User: A tryptophan sits amid a largely helical site on the pyrin domain of bovine NACHT, LRR and PYD domains-containing protein 5. How does this minibinder meet that surface?

Target: MREAKIAPLSNYGLQWCFEQLGKEEFQTFKALLKEHASESAACSFPLVQVDRADAESLASLLHEHCRASLAWKTSTDIFEKMSLSALSEMARDEMKK

Starting binder: QSALERQIILRQELMSMVLKSDKSNAEMLKLVIERIKASGAAEASKELIEAAKGAPDNQRLAVIIYKSQKELEAKLAQ

Folding the sequences together gives this model.
Amino acid sequence: MREAKIAPLSNYGLQWCFEQLGKEEFQTFKALLKEHASESAACSFPLVQVDRADAESLASLLHEHCRASLAWKTSTDIFEKMSLSALSEMARDEMKK
Amino acid sequence: QSALERQIILRQELMSMVLKSDKSNAEMLKLVIERIKASGAAEASKELIEAAKGAPDNQRLAVIIYKSQKELEAKLAQ
């Protein structure tokens, strides 16, 4: 049974966003993330670990290897490319924090 | 305070339900309203229910729920 508690602000982190993706959408996000990273020197993270990551691990990799604002900006851009307008708007709003 | 927090949690659950689903917008709207009623929050969520009825698709429905939650978070922060 799921217990409803206080909604902590960090629960709308990147992990939560990734958890909303279906299996194929999550794989698409990872593919676009790897393409984005190869085009930018701003983030350097292990691409093999991206391939293996679940939602929690992927969020951790982004936060460990990118500054928080860059992690959110990158995710916003990818969600937009995927036509996931709700997640893109939410990520954009979280980046402004 | 505790009532606002429960309403915030409800909206998080509703957003996840909408975002994960393949259901039509009409079917999702029905499920969202049913979930709100089941939680006992129909009167407290009256404005959300009316706004949700205007959503043209599930992406917009999710945004409406998200914005409703952010309004409640702002009230909680006061």

Reply: Every structure and outcome here is computed, and none rests on a binding measurement. Binder helix 1 lays Met15 and Leu19 against target Trp16. Helix 4 sets Tyr66 against target Tyr12 and Met90, and pairs lysines with target Glu89 and Glu94.

User: What does Gln12→Tyr do in binder helix 1?

Reply: It is predicted to be advantageous and becomes the current lead. The glutamine touches only the target's own Tyr12. The new ring also reaches target Ser10, Asn11 and Trp16, with hydrogen bonds to Trp16 and the Asn11 backbone. A broad ring with a polar tip seems to suit this aromatic, partly polar patch.

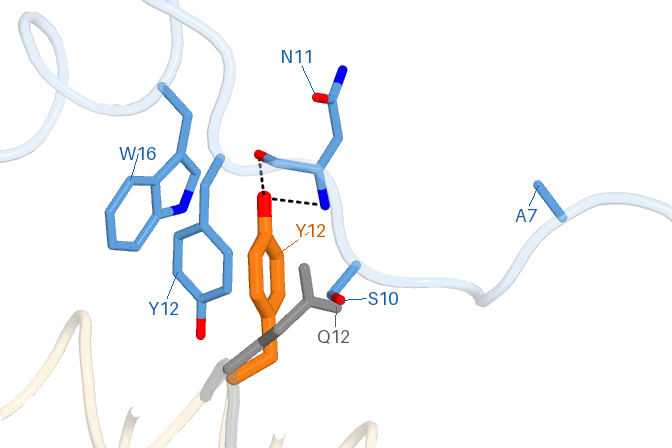
Gln12→Tyr, with the old side chain gray, the new one orange, and target Ala7, Ser10, Asn11, Tyr12 and Trp16 blue. Each close-up shows one of several predicted models, with close polar atoms joined by dashes; the text counts only contacts that most of the models share.

User: What about Gln1→Pro, Arg11→Tyr, Ala26→Glu and Ala41→Phe together?

Reply: This candidate probably scores below the current lead and is set aside. Of the new residues, only Pro1 reaches the target, at Arg2. Binder Glu5 gains a salt bridge to that arginine, while binder Tyr12 loses its packing against target Asn11. No single replacement can be blamed.

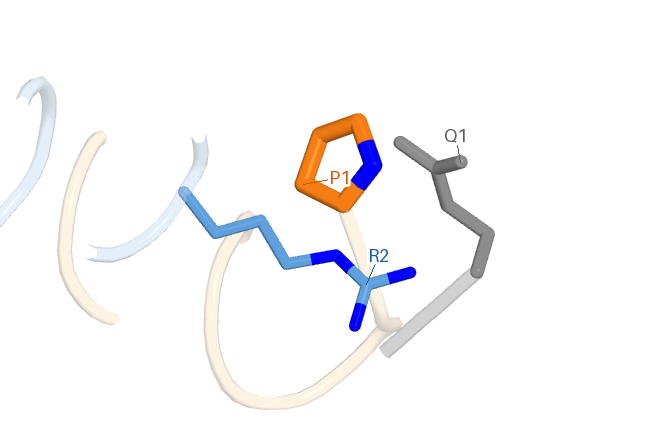
Gln1→Pro near target Arg2, with the old binder overlaid on the new pose.

User: And Ala3→Glu in helix 1 with Lys37→Glu in helix 2?

Reply: Predicted affinity is higher, so both join the current lead. Neither position has a lasting contact with the target before or after. The binder becomes more negative, but the contacts do not explain the gain.

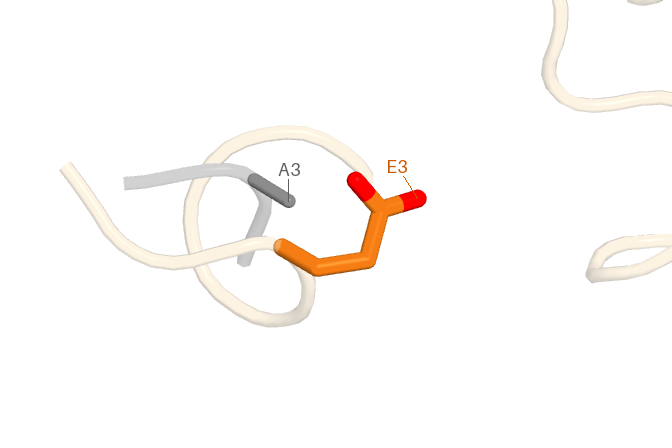
Ala3→Glu, with no target residue near enough to draw.

User: How does Arg11→Tyr fare alone?

Reply: It is predicted to be tolerated, with no real gain, and is not kept. The arginine, in helix 1, only grazes target Tyr12, and the tyrosine finds no regular partner. Elsewhere, binder Arg60 gains a salt bridge to target Glu89, while binder Met15 leaves target Tyr12.

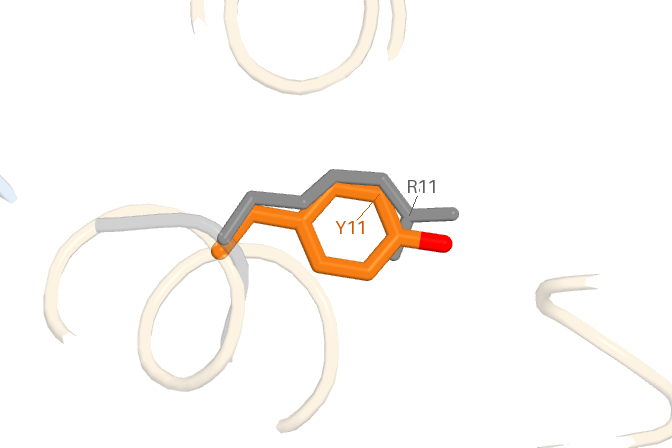
Arg11→Tyr, with no target residue within drawing range.

User: What happens with Glu47→Gly in helix 3 and Gln69→Ala in helix 4?

Reply: The pair comes out behind in the prediction, so the current lead stands. Position 47 is off the interface, but Gln69 hydrogen-bonds to target Ser10 and Tyr12, which alanine's methyl group cannot do. Binder Tyr12 also loses its hydrogen bonds. This thinner polar network may be the cost, though neither replacement is isolated.

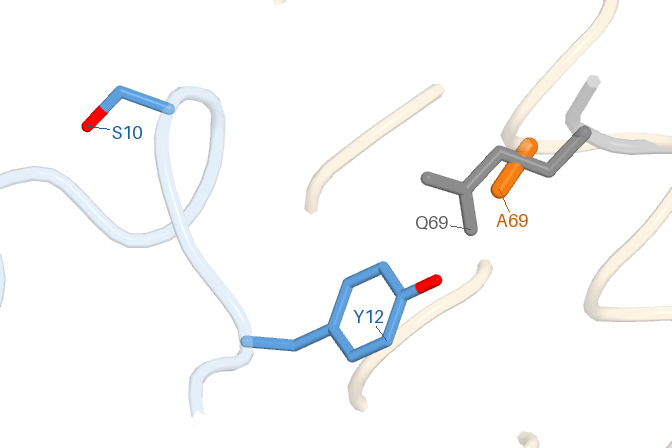
Gln69→Ala beside target Ser10 and Tyr12.

User: What about Gln59→Tyr in helix 4?

Reply: It is predicted to be severely damaging and is dropped. The glutamine rests on target Leu84 and hydrogen-bonds to the backbone of Ser85 and Ala86. With tyrosine, the binder cannot be placed reliably. The long, rigid side chain may not fit so near the target's backbone.

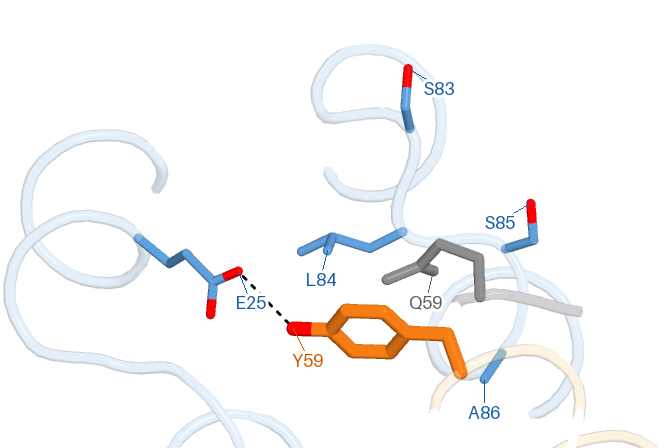
Gln59→Tyr with target Glu25, Ser83, Leu84, Ser85 and Ala86.

User: How do Met15→Ile, Val18→Ile, Glu47→Gly and Gly54→Lys do together?

Reply: They score above the current lead, and all are carried forward. Only position 15 touches the target, where isoleucine meets Tyr12, Trp16 and Met90 just as methionine does. Its branched, less flexible side chain may sit more firmly there, but the credit belongs to the group. In helix 4, Gln59 adds packing against target Ala86, Arg60 a salt bridge to target Glu89, and Tyr66 a hydrogen bond to target Glu94.

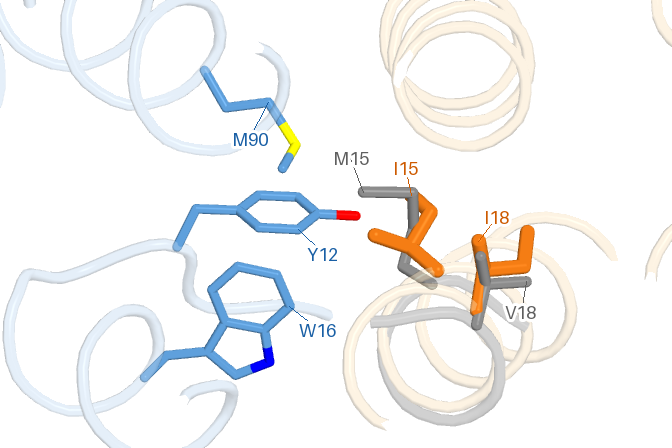
Met15→Ile and Val18→Ile with target Tyr12, Trp16 and Met90.

User: What does Gln59→His do?

Reply: Predicted affinity is about unchanged, and the current lead keeps glutamine. Histidine preserves the packing against target Leu84 and Ala86 but gives up the backbone hydrogen bonds. Those bonds therefore look dispensable, which suggests that tyrosine's problem here is size or shape.

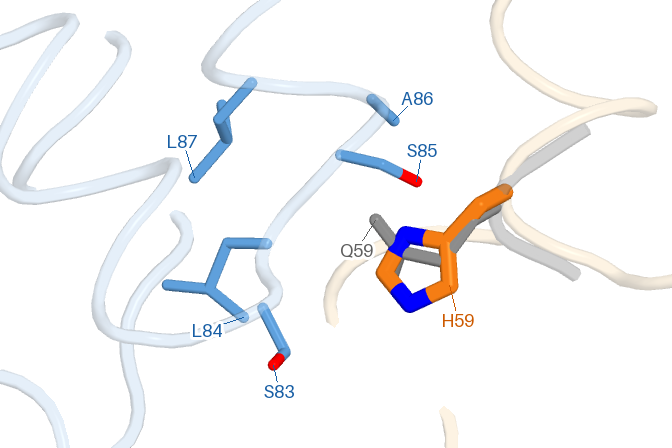
Gln59→His beside target residues Ser83 through Leu87.

User: And Ile15→Met with Gln69→Ala?

Reply: This candidate scores below the current lead and is discarded. Methionine retains target Trp16 but loses isoleucine's contacts with Tyr12 and Met90, while alanine lets go of target Ser10 and Tyr12. The early part of helix 1 also trades target Leu9 for Ile6. Either replacement could contribute.

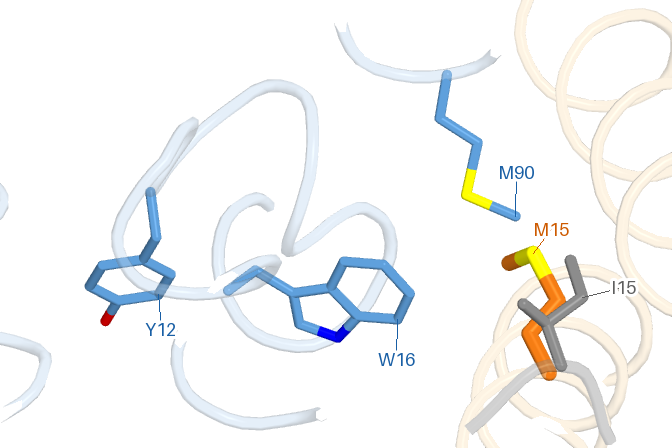
Ile15→Met with target Tyr12, Trp16 and Met90.

User: What is the effect of Leu19→Glu in helix 1?

Reply: Predicted affinity is far lower, so leucine stays. It lies against target Trp16, Gln20 and Leu87, whereas the glutamate candidate has no dependable binding arrangement. A likely reason is the cost of stripping water from a charged group to press it against a mostly nonpolar patch.

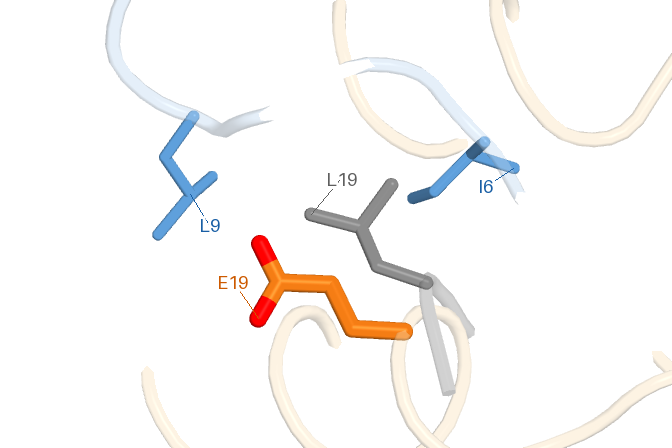
Leu19→Glu with target Ile6 and Leu9, the old binder superimposed on the new pose.

User: What about Glu5→Met and Ser16→Tyr in the same helix?

Reply: They come out far behind in the prediction, and neither is kept. In the current lead, Glu5 touches target Leu9 and Ser16 hydrogen-bonds to target Gln20. After the replacements, the binder's position is uncertain. A bulky ring in place of serine may crowd the interface, but methionine's part cannot be separated out.

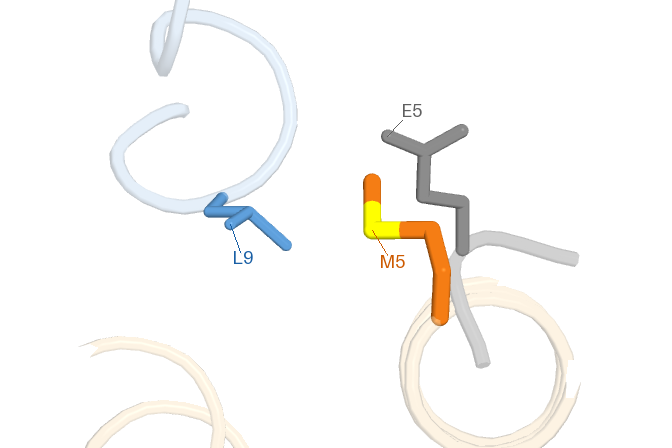
Glu5→Met near target Leu9.

User: How does Gln69→Ala fare with Leu76→Ala?

Reply: The pair is predicted to be tolerated, without displacing the current lead. Helix 4 loses Gln69's hydrogen bonds and Leu76's faint touch on target Leu9. The binder shifts, with helix 1 leaving target Leu9 for Ile6 and binder Glu5 forming a salt bridge to target Arg2. These new contacts may compensate.

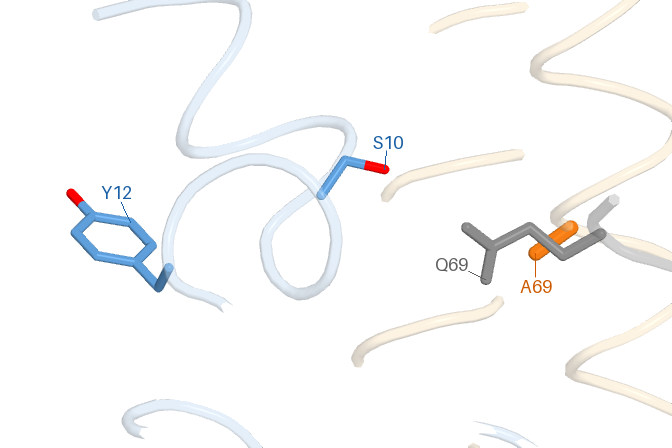
Gln69→Ala with target Ser10 and Tyr12.

User: And Gln69→Ala with Ala41→Leu?

Reply: It scores about level, leaving the current lead in place. Loop position 41 stays off the target, and Ala69 again gives up target Ser10 and Tyr12. The binder makes a similar shift toward target Arg2 and Ile6, so Gln69 appears not to be essential in this setting.

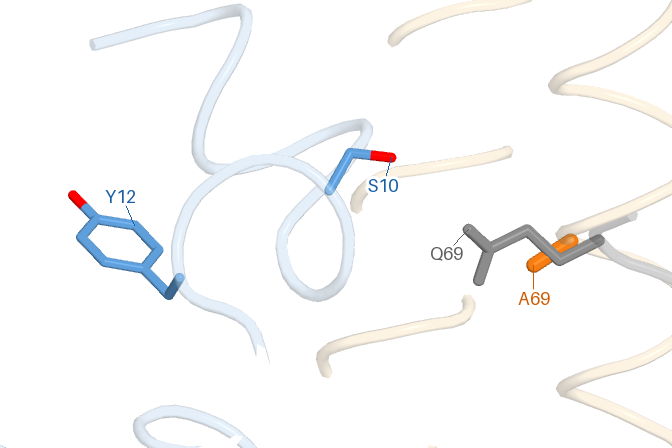
Gln69→Ala shown against target Ser10 and Tyr12.

User: What comes of combining Ile9→Ala, Arg11→Leu, Ile15→Met and Gln69→Ala?

Reply: The combination is predicted to be damaging and is not adopted. Binder position 9 exchanges packing against target Leu9 for a glancing contact with Lys5, and position 11 remains unengaged. Met15 holds target Trp16 but not Tyr12 or Met90, and Ala69 has no partner. The cost may be spread across these losses.

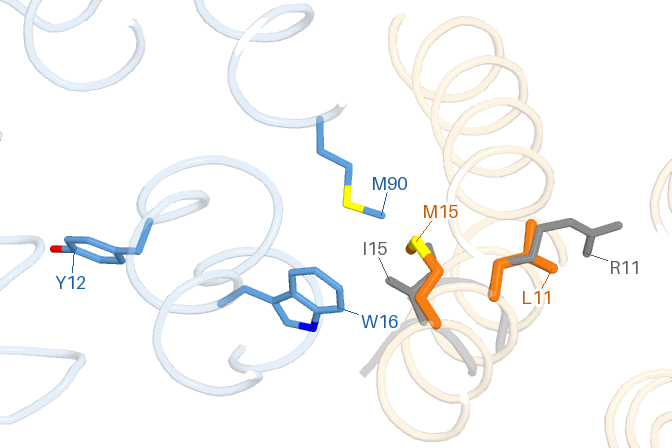
Ile15→Met and Arg11→Leu with target Tyr12, Trp16 and Met90.

User: What about Ile15→Met with Ala42→Ser?

Reply: Predicted affinity is lower, so the current lead holds. Loop position 42 makes no contact either way, and methionine touches the same target residues as isoleucine. Elsewhere, binder Gln59 loses its packing against target Ala86, and binder Lys67 its salt bridge to target Glu89. Every candidate restoring methionine falls behind, which suggests that isoleucine fits better, although that replacement never appears alone.

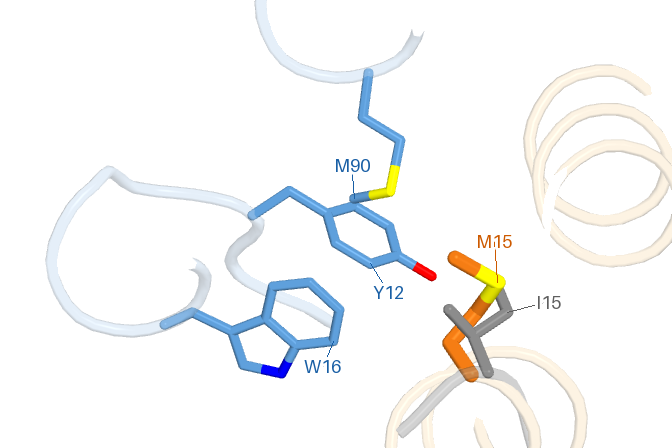
Ile15→Met beside target Tyr12, Trp16 and Met90.

User: Which design is best overall?

Reply: It carries Ala3→Glu, Gln12→Tyr, Met15→Ile, Val18→Ile, Lys37→Glu, Glu47→Gly and Gly54→Lys. It comes out far ahead of the start in the prediction, with a confidently modelled interface.

Final binder: QSELERQIILRYELISMILKSDKSNAEMLKLVIERIEASGAAEASKGLIEAAKKAPDNQRLAVIIYKSQKELEAKLAQ

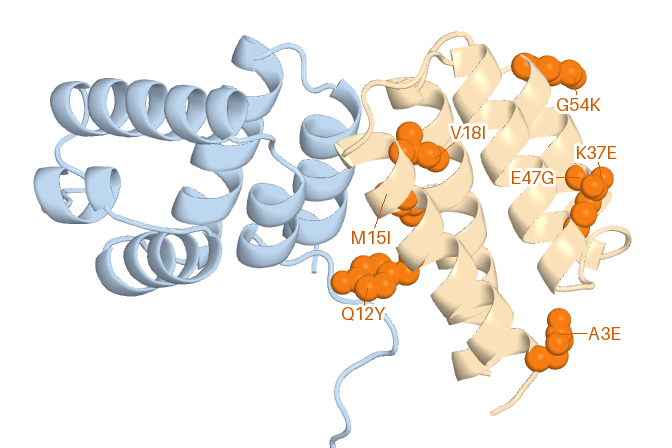
The whole final complex, with the target pale blue, the binder pale orange and side chains that differ from the start as orange spheres.

User: What does this target want from a binder?

Reply: The predictions favor covering target Tyr12, Trp16, Leu87 and Met90 with aromatic and nonpolar side chains from helix 1. That means a tyrosine at binder position 12 that both packs and hydrogen-bonds, leucine at 19 and probably isoleucine at 15. Alongside them, the binder's small, polar Ser16 meets target Gln20.

On helix 4, the favored design rests Tyr66 against target Tyr12 and Met90, and offers Arg60, Lys67 and Lys70 to target Glu89 and Glu94, though no replacement probes these positions. Binder position 59 accepts glutamine or histidine. Glutamine is the safer choice at 69, since alanine breaks even only in candidates that keep Ile15 and shift their pose.

The predictions most clearly disfavor glutamate at binder position 19, tyrosine at 59, and methionine at 5 combined with tyrosine at 16.